Sequence changes in a minibinder against an imm11 family protein

The target is an imm11 family protein from Bacteroidales, and the sequence shown may be one domain of it. The site combines strand residues with several surrounding loops and offers aliphatic, aromatic and polar groups to a 70-residue minibinder.

Target sequence: MIFGISFSLSGVTAYSDFSKKSNRHKHFDLSQFCNPLLTISDKALSILENILIKNGEILDIKSPKGFYFFHCTNIIDALIEKESDIVWLDKERGWVSCINKFVLDKNKIQEQTIFRLPNVNCRYTFYGEEFKNLVLKHHLQGIHFDRYETIIIK

Starting binder: MTDEELRALVRKYVPPDRPLNIYRADKPIRLEFPNVPVIPYVLWDDDGDIVAVVLVDPEGRERVFVAEED

Predicted structure:
């Protein structure tokens, strides 16, 4: 099982709460349990569409509940590898198993709203402050931004 | 992949009597690892809860993401 875990540029990460308590999130606006895809409700789409379409593609699920997928296609080589704690699957090919600590290049990401890293098994999506602020302002359910302190922006 | 094959796949992870209603995304996406197109499918129960997402590539390989339970 691969869990959808994402990070915020403010040092706050987004994750889906599909733990033991996830039954209270059965009707969520956003979820990343199926990384690299973000599931999106009708409400979330109406609020976030403008920043989502700049950074990827939206797929209609054709379900009666009006759910969509967002797939971020904005790939930025922002990881400072020598300062990051990387577990390699195949280092010679650049294939990453996981990253325990992210050190990101500020100059590459400071103007970015949503992006992914190359060569990281496509499971990490990073969300900037504009995305986070809209989610919080409109009380969109399903994502939390305060659980990960493993991102350092230099 | 057929609907019956999708249900059989997801049934391994969920109670046998939980309804599974299948919906297909309107277009494929291209993954980076592996670099292949996949079609996402969503399975819902009759209560309107998401049960699983399945990504299927052209060779019929699948990735299954099950919504975790209490």
């Amino acid at each position: 099982m691969i869990f959808g875990i994402s990070f915020s540029l403010s040092g706050v990460t987004a994750y889906s709460d599909f733990s033991k308590k996830s039954n209270r999130h059965k009707h969520f606006d956003l979820s990343q349990f199926c990384n690299p895809l973000l599931t999106i409700s009708d409400k979330a789409l109406s609020i976030l569409e403008n920043i989502l379409i700049k950074n990827g593609e939206i797929l209609d699920i054709k379900s009666p509940k009006g759910f969509y997928f967002f797939h971020c296609t904005n790939i930025i080589d922002a990881l400072i590898e020598k300062e990051s704690d990387i577990v390699w699957l195949d280092k010679e090919r650049g294939w990453v198993s996981c990253i325990n600590k992210f050190v990101l290049d500020k100059n590459k990401i400071q103007e970015q709203t949503i992006f992914r890293l190359p060569n990281v098994n496509c499971r990490y999506t990073f969300y900037g402050e504009e995305f986070k602020n809209l989610v919080l302002k409109h009380h969109l359910q399903g994502i939390h931004f305060d659980r990960y302190e493993t991102i350092i922006i230099k | 992949m057929t609907d019956e094959e999708l249900r059989a796949l997801v049934r391994k992870y969920v109670p046998p009597d939980r309804p599974l209603n299948i919906y297909r995304a309107d277009k494929p996406i291209r993954l980076e690892f592996p670099n292949v197109p996949v079609i996402p499918y969503v399975l819902w129960d009759d209560d309107g809860d998401i049960v699983a997402v399945v990504l299927v590539d052209p060779e019929g390989r699948e990735r299954v993401f099950v919504a975790e339970e209490d």

All structures and binding outcomes here come from computation, and none has been measured. Each mutant carries substitutions in the binder and is compared with the template, the best design up to that point.

Q: What does D49W/F65I do to the starting design?

A: It scores level with it, so the template stays. In a binder loop, W49 spreads over target R24, H25 and K26, where aspartate reached only K26. On the last strand, I65 keeps the phenylalanine's contacts with target F33 and C34. Binder F33 and P40 each lose a contact, perhaps offsetting the added surface.

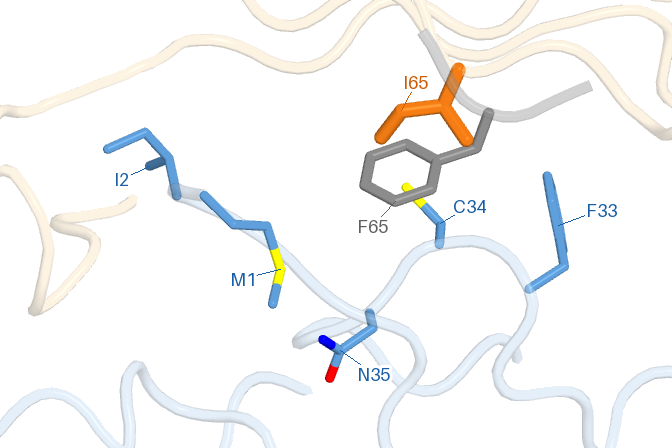
F65I near target F33, C34 and N35, with the old side chain in gray, the new one in orange and target residues in blue. These views use one predicted model apiece and draw its polar contacts as dashes; the text follows the consensus of the predictions, so the two can differ.

Q: How does D49E/V66Y/D70E compare?

A: Predicted affinity is higher, and this mutant becomes the template. E49 only grazes target H25 and K26, Y66 brushes target F33 as valine did, and E70 has no lasting partner. Binder Y23 picks up target I61, but it also did so in the previous mutant, so the contacts leave the gain unexplained.

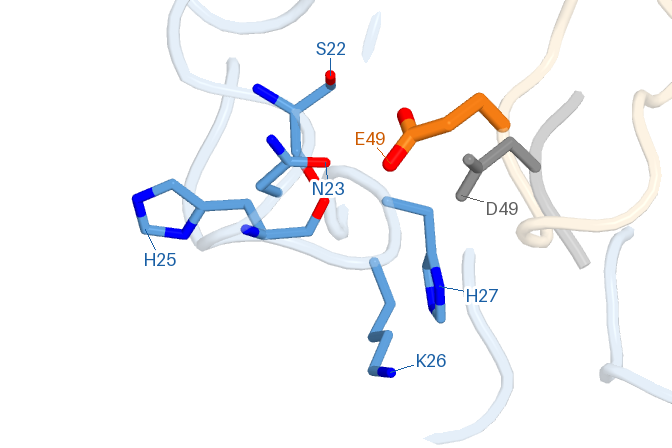
D49E beside target H25 and K26.

Q: What follows from W44L/Y66V?

A: Predicted affinity is about the same, and neither substitution is kept. The tryptophan on the binder's third strand lay against target K65 and F67, whereas leucine just skims target S63. Position 66 remains marginal. Binder I50 gains target F28 and F33, which may compensate for the lost ring.

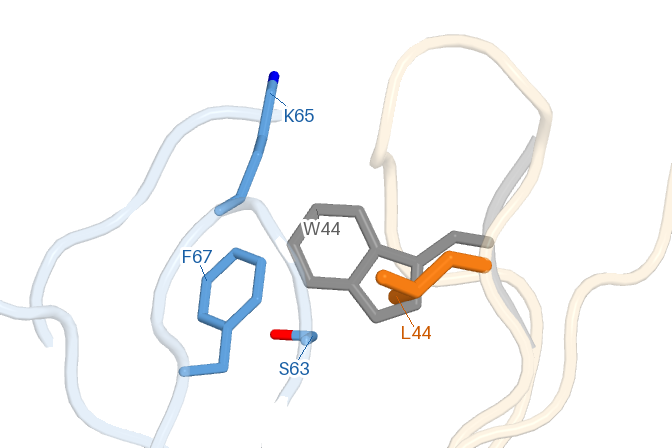
W44L with target S63, K65 and F67.

Q: And R24Y/R30Y/L55R?

A: This mutant scores far below the template and is dropped. Y24 loses a faint contact with target D60 and I61, Y30 makes a backbone hydrogen bond to target H71, and R55 meets target C34. The binder shifts, costing D26 its backbone pairing with target D60 and Y23 its hold on target S63 and P64. A charge at strand position 55, near target L37, may be poorly accommodated, though it is not tested alone.

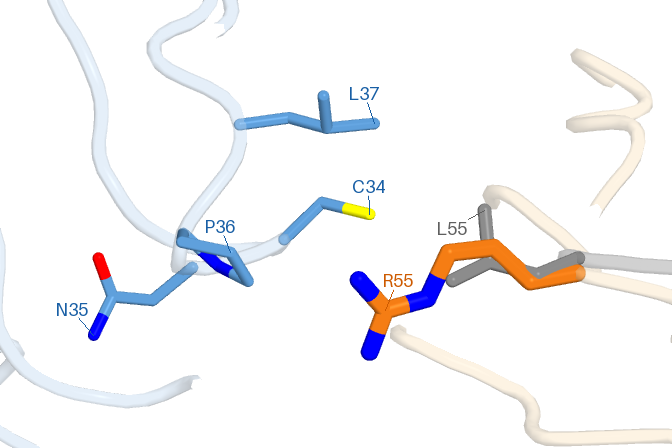
L55R near target C34, N35 and L37.

Q: Where does I22V/F33V/E69D leave the complex?

A: The set is predicted to stabilize it, and all three are carried forward. Neither V22 nor D69 has a steady target contact. In the binder loop, F33 rested on target W95 and N121; valine keeps both and adds N119 and V120. Binder R63 also gains a hydrogen bond to target N121. A smaller side chain plausibly lets the loops settle closer, although its share of the gain is unknown.

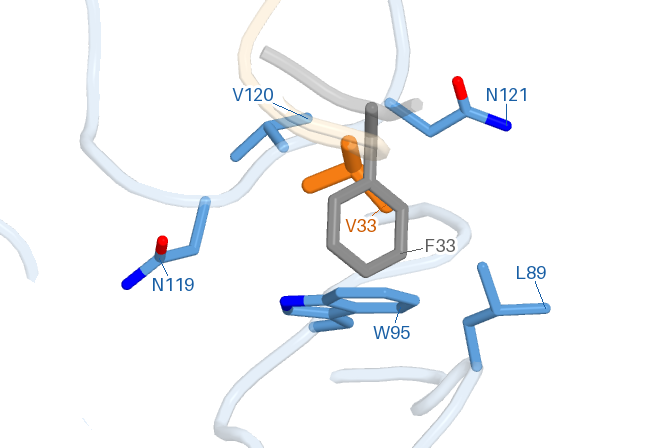
F33V among target W95, N119, V120 and N121.

Q: What is the effect of L31F/E32A/R63K?

A: It is computed to be unfavorable, and the template stands. F31 keeps target P36 but trades C122 for N121. A32 gives up the glutamate's hydrogen bond to the target N119 backbone, bonding through its own backbone to N121 as the binder moves. K63 loses both arginine contacts, target N121 and C122. Lysine preserves the charge, but may lack the reach and flat hydrogen-bonding group this spot suits.

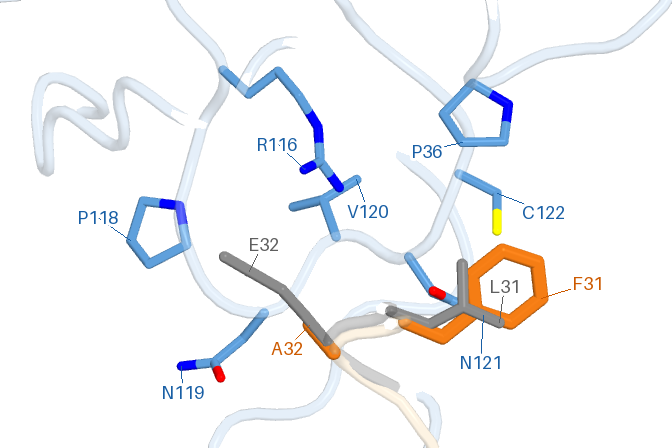
E32A and L31F near target P36, N119, N121 and C122.

Q: How does D26Q/E49S/F65I fare?

A: It scores about even with the template and is not adopted. Loop residue D26 touched target L59 and D60 and hydrogen bonded to the D60 backbone; glutamine retains none of this. S49 finds a hydrogen bond to target K65, while I65 holds target C34 but leaves F33. In the shifted pose, binder Y23 bonds to the target D60 backbone, so other groups can apparently stand in for D26.

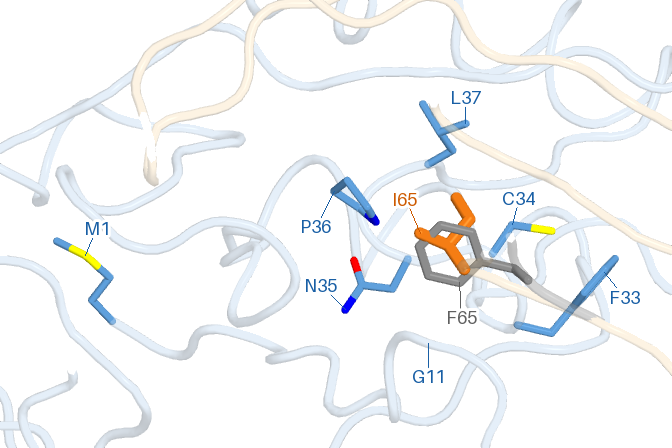
F65I beside target F33, C34 and P36.

Q: What about D26F/A67V?

A: Predicted affinity is much lower, so both are discarded. F26 loses the aspartate's contacts with target L59 and D60, and here no replacement hydrogen bond appears. V67, in a loop near the binder's end, adds target F18 to F33, but binder A25, E32 and P40 all lose contacts. Uncompensated losses along the interface may explain the difference from the glutamine mutant.

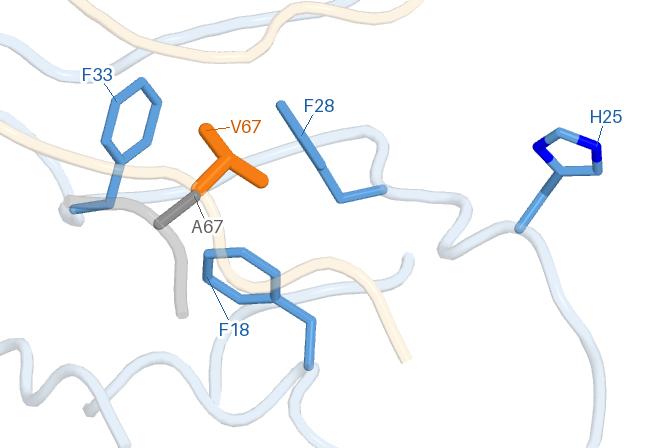
A67V near target F18 and F33.

Q: What happens with D26H/V33F/V53A?

A: These are predicted to destabilize the complex and are left behind. H26 keeps target L59 and a hydrogen bond to the D60 backbone, but loses the backbone-to-backbone pairing. Restoring phenylalanine at 33 gives up target N119 and V120, consistent with a better fit for valine. On the fourth strand, A53 still touches target F33 and C34 but falls short of F69. Any of these losses could contribute.

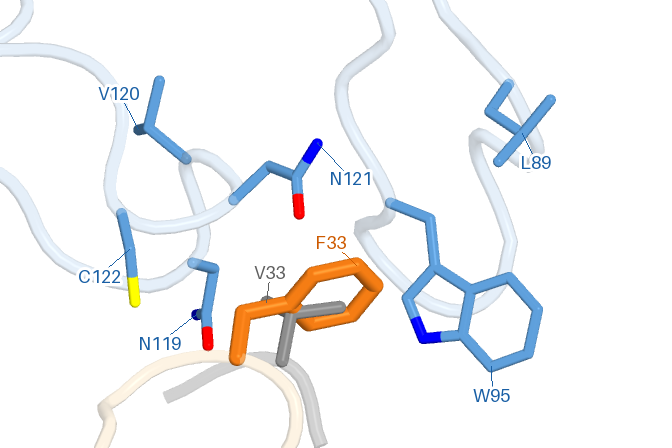
V33F among target W95, N119, V120 and N121.

Q: What does E32Q/I50P do?

A: It scores above the template and takes its place. Glutamate touched target I75 and bonded to the N119 backbone. Q32 bonds to the backbones of both target L117 and N119 and lies against P118 and N119. Its amide can donate as well as accept hydrogen bonds, which may suit exposed backbone. In another binder loop, P50 exchanges the isoleucine's contact with target F67 for F28 and F33, aromatic partners that often suit a proline ring. The two substitutions share the credit.

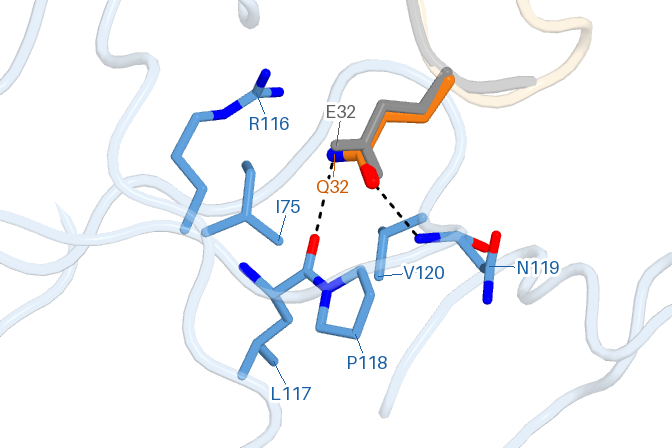
E32Q along target L117, P118 and N119.

Q: How does I29K/W44M/E68F come out?

A: It scores far below the template and is set aside. No reliable pose emerges, so only the old contacts can guide us. Strand residue I29 sat on target L37, L59 and H71, W44 covered target I61, S63, P64 and F67, and E68 grazed target R24. Since leucine was tolerated at 44 earlier, a lysine charge on the largely nonpolar patch under 29 is a likelier suspect.

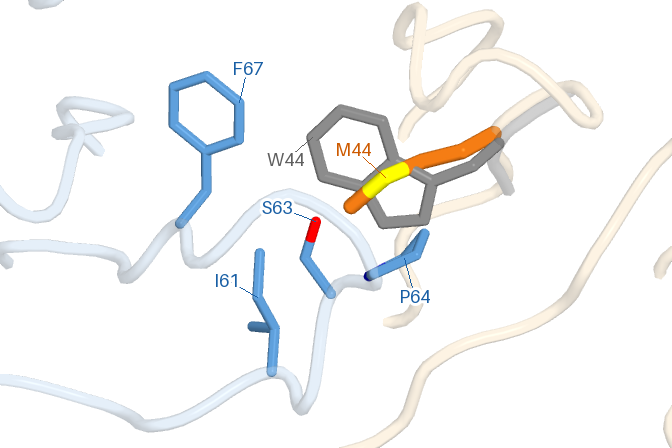
W44M laid onto the template's pose, with target I61, S63, P64 and F67.

Q: What comes of A25L/V42Y/A52M?

A: Predicted affinity is lower, and the template is unchanged. Loop residue L25 extends from target L59 to I61 and F69, strand residue Y42 extends from target I61 to S63 and F69, and M52 stays marginal. Yet the binder is displaced, and D26 loses its hydrogen bonds to target D60. Two enlarged side chains on one patch may crowd it.

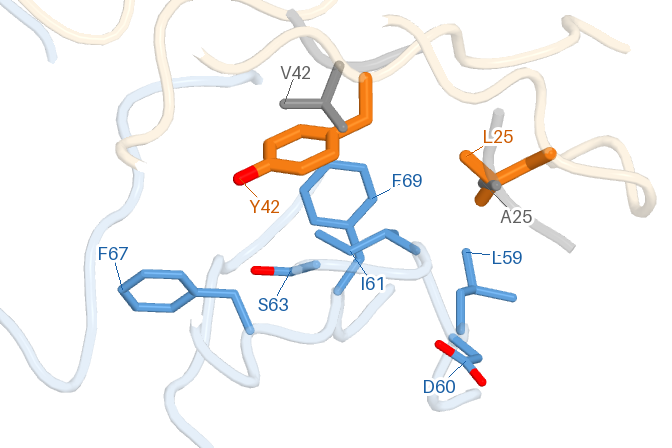
A25L and V42Y near target L59, I61, S63 and F69.

Q: And R63L/E68A?

A: The pair is computed to be strongly unfavorable and is not retained. Leucine on the last strand cannot make the arginine's hydrogen bond to target N121, and it also leaves C122. A68 touches target F33, where glutamate brushed R24. The pose changes, and binder I29, P50 and F65 lose nonpolar contacts. Together with the lysine mutant, this suggests that R63 helps position the binder.

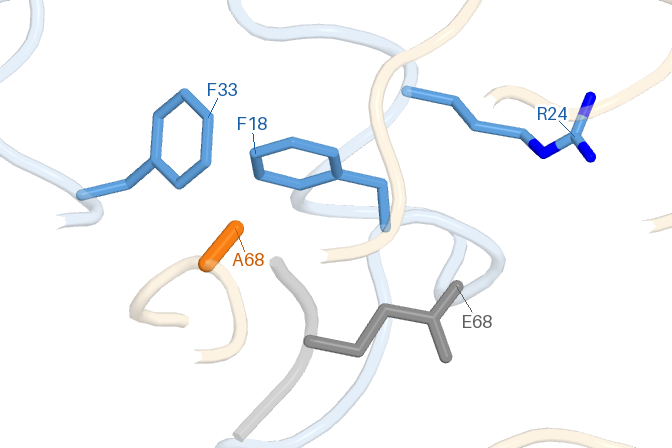
E68A with target F18, R24 and F33.

Q: What is the result of R24F/L31A/E68V?

A: The mutant scores far below the template, which stays. Its placement is too uncertain to read new contacts. Binder L31 had rested on target C122, which alanine may be too short to reach. Binder R24 and E68 made only faint contacts, so any role they have may be electrostatic or lie in the binder's own fold.

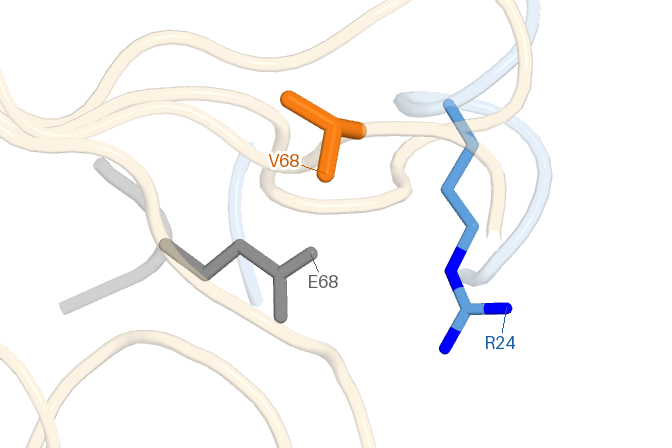
E68V laid onto the template's pose, near target R24.

Q: How does I29Y/P34M/E70T compare?

A: Predicted affinity is far lower, and none of the three is kept. Y29 touches the same target L37, L59 and H71 as isoleucine. M34 loses the proline's light contact with target W95, and T70 gains target T13. Binder Q32, V33 and R63 all lose contacts with target N119 to N121. Removing proline may loosen the binder loop, or the bulkier tyrosine may disturb its seating.

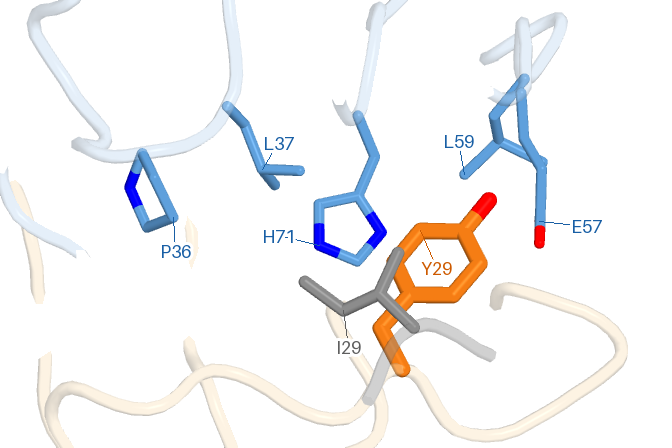
I29Y against target L37, L59 and H71.

Q: What does A25L/I29A/A67P do?

A: It is predicted to destabilize the complex greatly and is discarded. No dependable pose is found. In the template, A25 touches target L59, A67 touches target F33, and I29 covers target L37, L59 and H71. Alanine at 29 would probably leave a gap, while proline at 67 could strain the backbone.

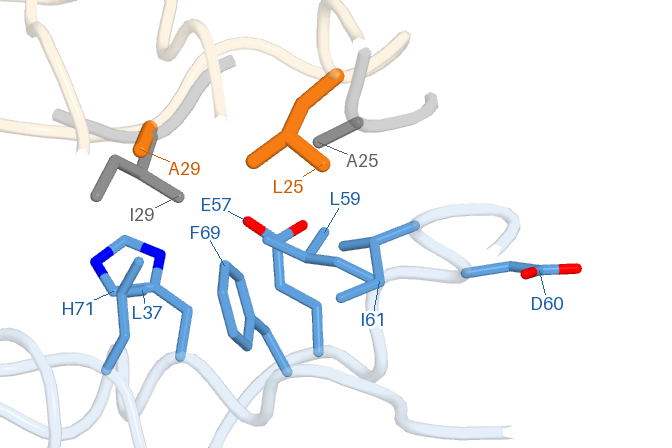
I29A and A25L laid onto the template's pose, near target L37, L59, I61 and H71.

The best design overall is the template left by E32Q/I50P. It carries I22V/E32Q/F33V/D49E/I50P/V66Y/E69D/D70E, scores far above the start, and has a confidently predicted interface.

Final binder: MTDEELRALVRKYVPPDRPLNVYRADKPIRLQVPNVPVIPYVLWDDDGEPVAVVLVDPEGRERVFYAEDE

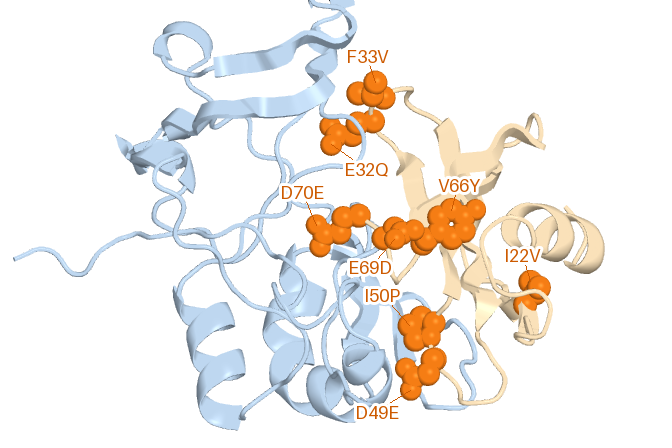
The final complex, with the target in pale blue, the binder in pale orange and side chains that differ from the start as orange spheres.

So what does this target want? Every mutant combines substitutions, so these preferences are inferences. The predictions favor moderately sized nonpolar side chains over target L37, L59, I61 and F69, supplied by binder A25, I29, P40, V42 and V53. At the edge, binder D26 pairs with the target D60 backbone and K27 forms a salt bridge with target E57.

Along target L117 to C122, the predictions favor leucine at binder 31, an amide at 32, a compact valine at 33 beside P34, and arginine at 63. Proline at binder 50 suits target F28 and F33. Binder positions 44, 49 and 65 appear more tolerant.

They disfavor charge, extra bulk or truncation at binder 29, enlarging 25 and 42 together, an aromatic ring at 26, and replacing R63. Mutants that replace binder R24 or E68 also score poorly, for reasons their faint contacts do not reveal. Added contacts alone are a poor guide when they come with a displaced binder and lost hydrogen bonds.